Shaping a nanobody against an acyl-CoA thioester hydrolase

The target is an acyl-CoA thioester hydrolase, or possibly one domain of it.

Target sequence: MFKTTVTPRFGDVDGLKHVNNIVPAIWFEQARNPLFEIFVPDFDLSYEKWNLIMVRTEFDFVGQMYLGMDVEIRSYISKIGNSSFTMYQEAWQNGKLAVKGKAVAVHYDFVNQKSVPIPDSIREKLMEHFIEGID

Starting nanobody: QVQLVESGGGSVQAGGSLRLSCAASGYTYSIFSMAWFRQAPGKGDERVAVIGPASGRTNYADSVKGRFTISQDNAKNTVYLQMNSLKPEDTALYYCASKSPMLLKPPEINWGQGTQVTVSS

The site runs from a helical face (Glu29, Gln30, Asn33, Pro34, Phe36, Glu37) through a loop spanning Val40 to Trp50 and onto a strand that includes Met54 and Val55. Nanobody residues are numbered sequentially, without an antibody numbering scheme. All structures and binding outcomes are computed, not measured. Each step mutates the incumbent, meaning the best design so far, and is compared with it.

Step 1. I109Y replaces a CDR3 isoleucine that rests against target Leu45. Binding holds steady in the model, and the starting design remains the incumbent. Tyr109 finds no lasting partner, and the binder loses backbone hydrogen bonds to the target at Lys99 and Leu104. New CDR1 contacts, including a hydrogen bond from Tyr27 to target Glu29, may compensate.

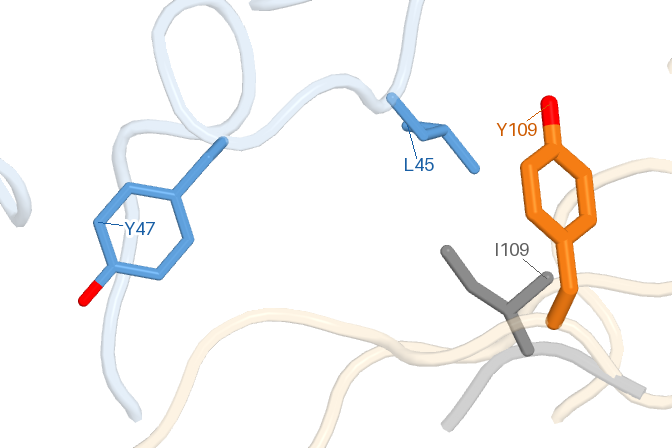
I109Y near target Leu45 and Tyr47, with the old side chain gray, the new one orange and target residues blue. The close-ups each come from a single predicted structure, whose polar contacts are dashed; some don't hold up in repeat predictions, and the text doesn't count them.

Step 2. V50R/I109P changes CDR2 Val50, which lies against target Phe43, together with Ile109, the neighbor of target Leu45. The variant is predicted to bind far less strongly and is discarded. It cannot be placed reliably on the target. A long, charged arginine may fit poorly beside the aromatic ring, or proline may distort CDR3, but the two effects cannot be separated.

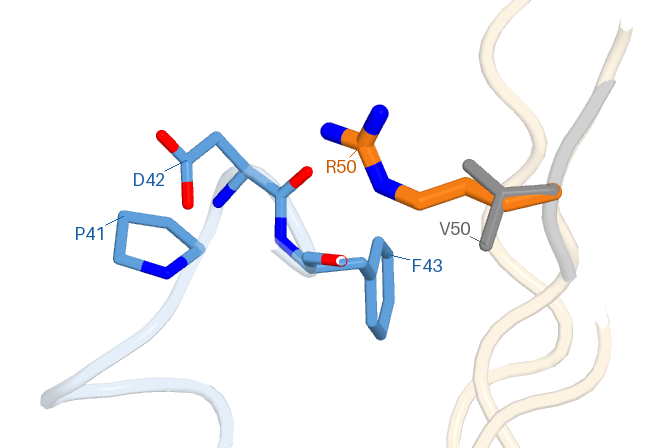
V50R, overlaid on the earlier pose, with target Pro41, Asp42 and Phe43.

Step 3. Y29N/L104M alters CDR1 Tyr29, which only grazes target Glu29, and CDR3 Leu104, which touches target Val55 and shares a backbone hydrogen bond with target Met54. The binder shows essentially no change in predicted affinity, so the incumbent stays. Asn29 makes no persistent contact, while Met104 lies against target Ile53. Neither original side chain appears essential in this design.

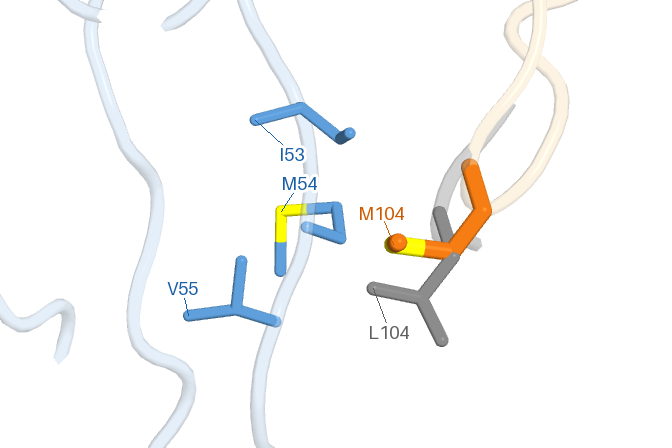
L104M beside target Ile53, Met54 and Val55.

Step 4. S55G removes a CDR2 side chain that hydrogen bonds to target Glu37. The mutation is expected to leave the nanobody binding much less tightly, and it is rejected. No dependable binding arrangement emerges. Glycine has no hydroxyl to offer the carboxylate and also loosens the backbone, and either could explain the loss.

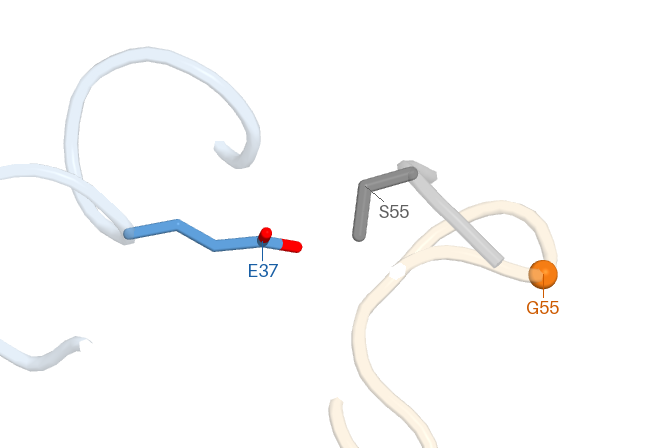
S55G, overlaid on the earlier pose, with target Glu37.

Step 5. S30H/G52I enlarges CDR1 Ser30, which touches target Glu29, and CDR2 Gly52, which brushes target Glu37 and Phe43. Variant and incumbent are predicted to bind about equally, and the incumbent is retained. His30 still meets target Glu29, and Ile52 reaches target Glu37 and Leu45. However, binder Phe32 and Ser33 both lose target Phe43, so the added bulk seems to trade one set of contacts for another.

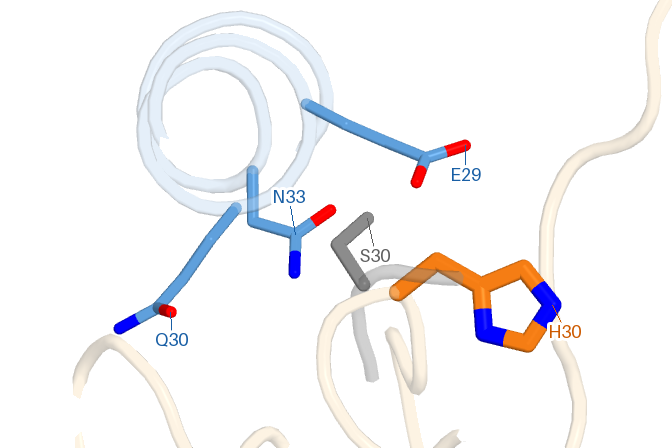
S30H near target Glu29, Gln30 and Asn33.

Step 6. A54T/L104A changes CDR2 Ala54, which sits against target Pro34, and trims Leu104, which lies along target Met54 and Val55. Modelled binding rises, and the variant becomes the incumbent. Thr54 keeps the contact with target Pro34, adds one with Gln30 and hydrogen bonds to the Gln30 backbone. Ala104 gives up target Val55 but preserves the bond to Met54, which needs only main-chain atoms. Threonine's mix of hydroxyl and methyl groups plausibly suits the helix, although the gain belongs to the pair of mutations.

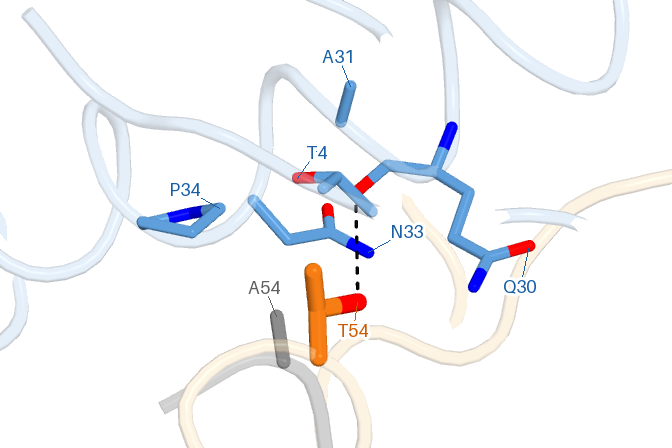
A54T among target Thr4, Gln30, Ala31, Asn33 and Pro34.

Step 7. T54L replaces the new threonine, with its contacts to target Gln30 and Pro34. This variant is predicted to bind less strongly, so Thr54 stays. Leu54 reaches target Val6, Trp27 and Gln30, but the nanobody shifts, and binder Ile31 loses its backbone hydrogen bond to target Asn33. Leucine cannot supply threonine's side-chain hydrogen bond and seems too large to fit without moving the binder.

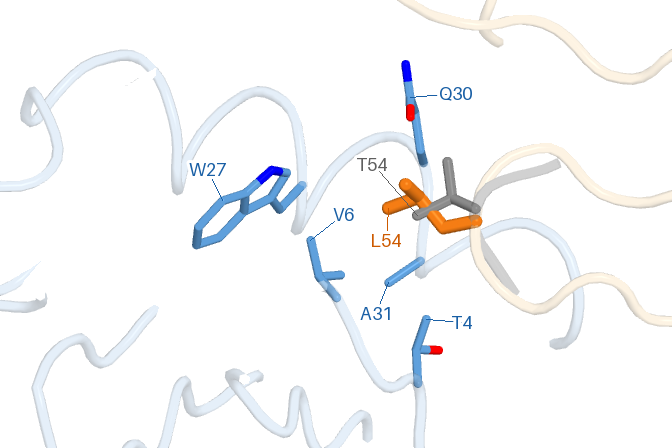
T54L, with the old binder overlaid on the new pose, near target Val6, Trp27 and Gln30.

Step 8. P53S changes a CDR2 proline that has no stable contact with the target. The binder shows a gain in predicted affinity and becomes the incumbent. Ser53 makes no stable contact either. The differences lie in CDR1, where Tyr29 now hydrogen bonds to target Arg9 and touches Ile26, while Ser30 leaves target Glu29 and Gln30. Removing proline's constraint may let the neighboring loops settle differently, but no direct contact explains the gain.

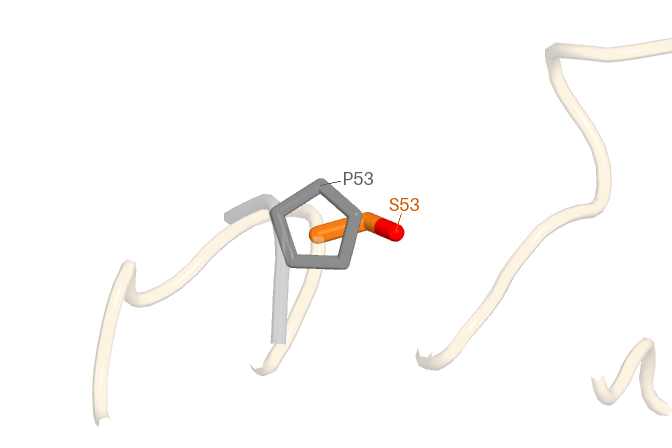
P53S, with no target residue close enough to be drawn.

Step 9. S55G is applied to the present incumbent, in which Ser55 touches target Pro34 and hydrogen bonds to Glu37. It leaves modelled binding far weaker and is again discarded. As before, the model finds no convincing placement. The same result in two backgrounds strengthens the inference that the serine holds CDR2 against the helix, through its hydroxyl, its backbone preferences or both.

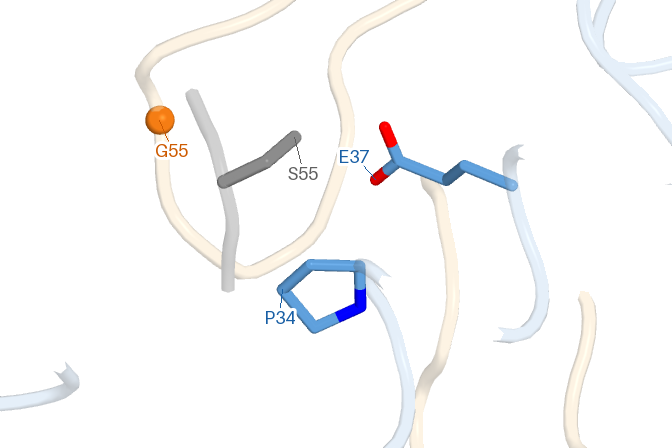
S55G, overlaid on the earlier pose, with target Pro34 and Glu37.

Step 10. P106I replaces a CDR3 proline lying against target Tyr47 and Phe110. Of the two designs, the variant is predicted to bind more weakly, and proline is kept. Ile106 touches the same aromatic residues, so the contacts alone do not explain the drop. Proline may fix the loop's shape or present a better surface to the rings.

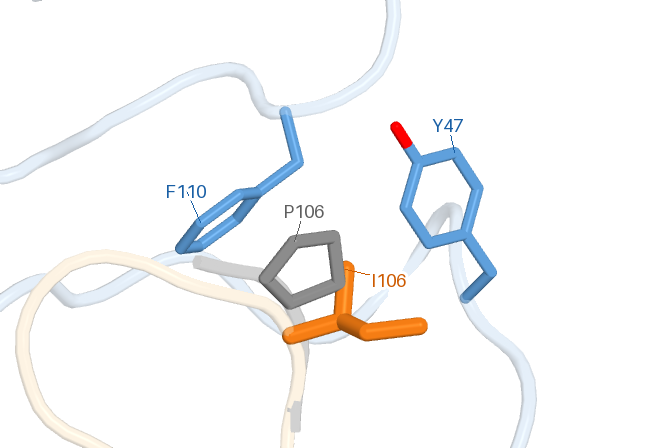
P106I beside target Tyr47 and Phe110.

Step 11. S33I/L103R changes CDR1 Ser33, next to target Phe43, and CDR3 Leu103, next to target Met54. Computed binding stays about level, and the incumbent stands. Ile33 touches target Phe43 and Leu45, while Arg103 forms a salt bridge with target Glu29 and a backbone hydrogen bond with Met54. These gains may be offset elsewhere, since binder Phe32 loses target Phe43 and binder Pro101 loses target Trp50.

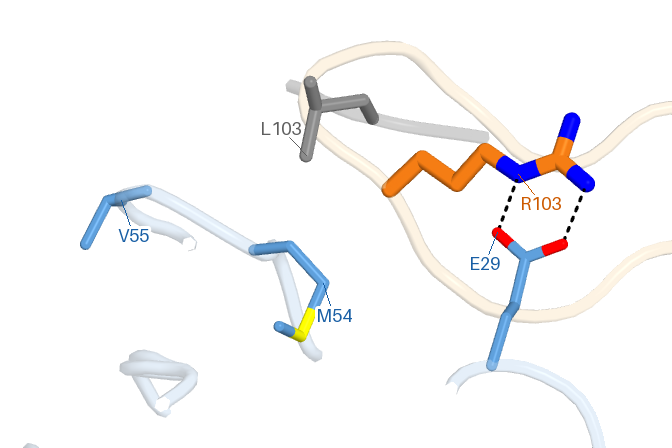
L103R with target Glu29, Met54 and Val55.

Step 12. F32I replaces a CDR1 ring surrounded by target Asn33, Phe36, Glu37, Val40, Phe43 and Trp50. The variant is expected to bind much less strongly and is dropped. Its position on the target becomes uncertain. Isoleucine is hydrophobic too, but it is shorter and branched, and it likely cannot fill a pocket whose aromatic walls suit a flat ring.

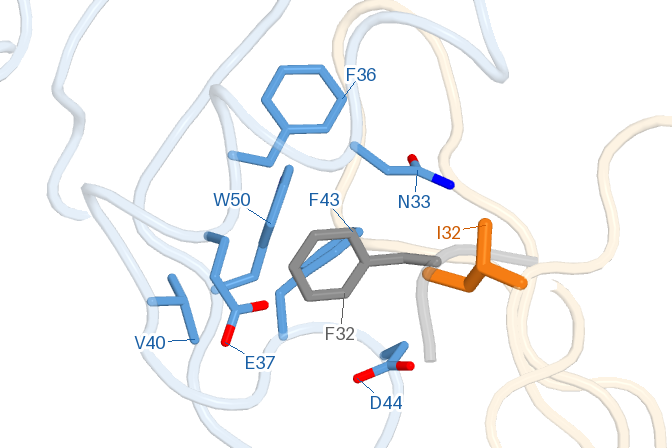
F32I among target Asn33, Phe36, Glu37, Val40, Phe43 and Trp50.

Step 13. Y29L/G52Y alters Tyr29, now engaged with target Arg9 and Ile26, and Gly52, which skims target Glu37 and Phe43. The binder shows a large loss of predicted affinity and is set aside. Leu29 has no lasting contact. Tyr52 hydrogen bonds to the target backbone from Pro41 to Phe43, but binder Phe32 loses target Phe43, and framework Arg47 loses its bond to the backbone of target Asp42. The new ring may disturb established interactions, though the loss of Tyr29 could matter as well.

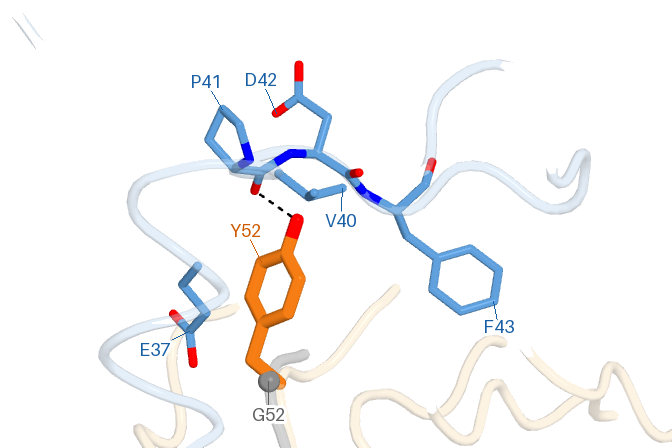
G52Y near target Glu37, Pro41, Asp42 and Phe43.

Step 14. K99L replaces a CDR3 lysine that lies against target Leu45 and Trp50 and hydrogen bonds to the backbone of target Asp44. The mutation is predicted to leave the nanobody binding more tightly, and the variant becomes the incumbent. Leu99 gives up the hydrogen bond but keeps both nonpolar partners. Nearby, binder Pro101 gains target Phe36, Ile109 gains target Tyr47, and Ala104 recovers its backbone bond to target Met54. Leucine likely covers this hydrophobic patch without the cost of partly burying a charge.

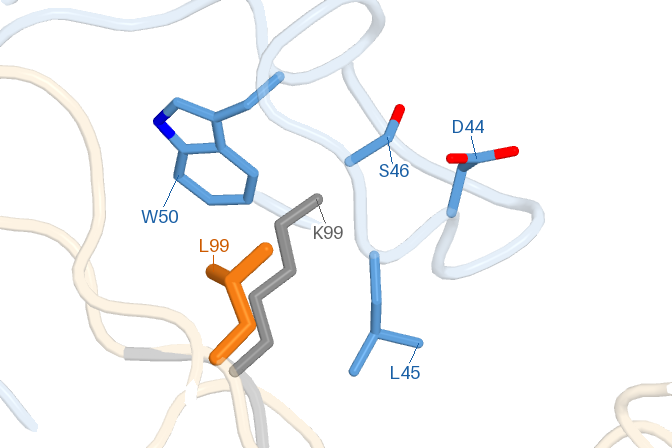
K99L with target Asp44, Leu45, Ser46 and Trp50.

Step 15. M102Q changes a CDR3 methionine that scarcely reaches target Met54. Variant and incumbent are expected to bind about the same, so methionine stays. Gln102 makes an equally marginal contact, suggesting that side-chain polarity matters little at this position.

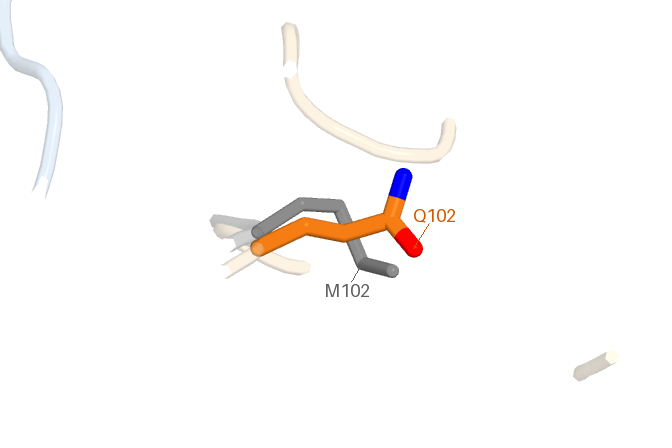
M102Q, with no target residue near enough to be drawn.

Step 16. S33L/I109R changes Ser33, beside target Phe43, and Ile109, which now rests on target Ser46 and Tyr47. Binding drops in the model, and neither mutation is kept. Leu33 touches target Phe43 and Leu45, while Arg109 keeps target Tyr47 and hydrogen bonds to the backbone of Leu45 and Ser46. However, binder Arg57 loses a bond to the backbone of target Pro41, and binder Pro107 loses target Tyr47. The larger side chains may unsettle the fit around this target loop, but neither can be blamed alone.

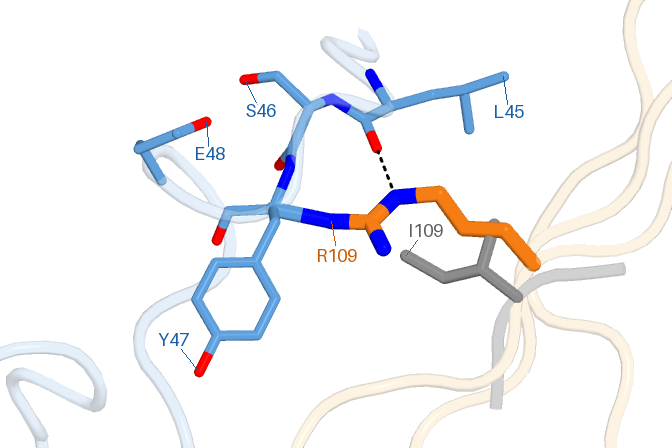
I109R near target Leu45, Ser46, Tyr47 and Glu48.

Step 17. S55N/L99S changes Ser55, the hydrogen-bond partner of target Glu37, and Leu99, which covers target Leu45 and Trp50. The variant is predicted to bind far less strongly and is rejected. Asn55 hardly reaches target Glu37, Ser99 retains only target Leu45, and binder Pro107 and Ile109 both lose target Tyr47. Either mutation could be responsible, since asparagine fails to reproduce serine's hydrogen bond and serine offers much less nonpolar surface than leucine.

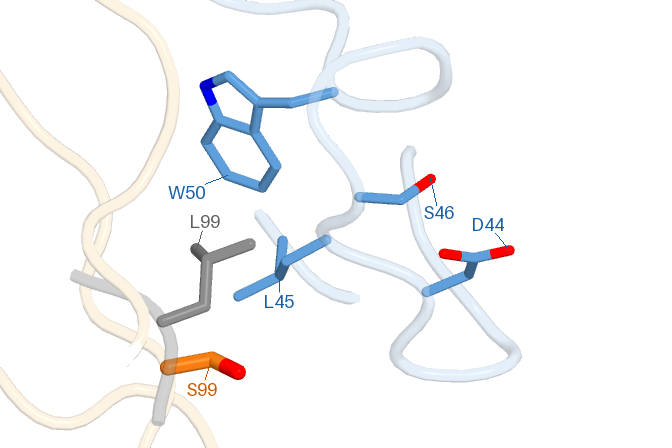
L99S with target Asp44, Leu45, Ser46 and Trp50.

The best design is the incumbent from step 14, carrying P53S/A54T/K99L/L104A. It is predicted to bind far better than the starting nanobody, with moderate confidence in the modelled interface.

Final sequence: QVQLVESGGGSVQAGGSLRLSCAASGYTYSIFSMAWFRQAPGKGDERVAVIGSTSGRTNYADSVKGRFTISQDNAKNTVYLQMNSLKPEDTALYYCASLSPMLAKPPEINWGQGTQVTVSS

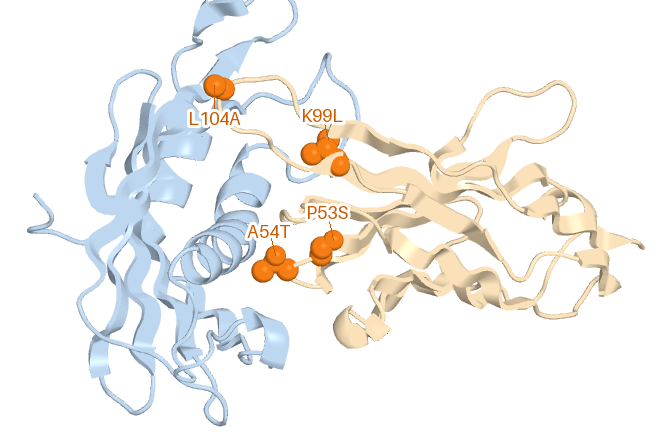
The final complex, with the target pale blue, the binder pale orange and side chains that differ from the start as orange spheres.

For this target, the predictions favor a hydrophobic center bordered by well-placed polar groups. The binder's aromatic Phe32 fills the pocket lined by target Phe36, Val40, Phe43 and Trp50. Position 99 does best with nonpolar leucine against target Leu45 and Trp50, and position 106 prefers proline to isoleucine against target Tyr47 and Phe110. Along the helix, small hydroxyl-bearing residues are favored: Thr54 for target Gln30 and Asn33, and Ser55 for target Glu37. Serine is preferred to proline at binder position 53, apparently for indirect reasons. The final model also retains the salt bridge from binder Arg57 to target Glu37 and the bonds from binder Arg47 to the target loop's backbone, although neither arginine is tested by mutation.

Binder positions 102 and 104 appear more tolerant, with alanine sufficient for the backbone bond from 104 to target Met54. The predictions argue against losing the ring at 32 or the serine at 55, and against leucine at 54. They also suggest caution with added bulk at 33, 50 and 52 around target Phe43, where no combination tried improves modelled binding and new contacts tend to come at the expense of existing ones.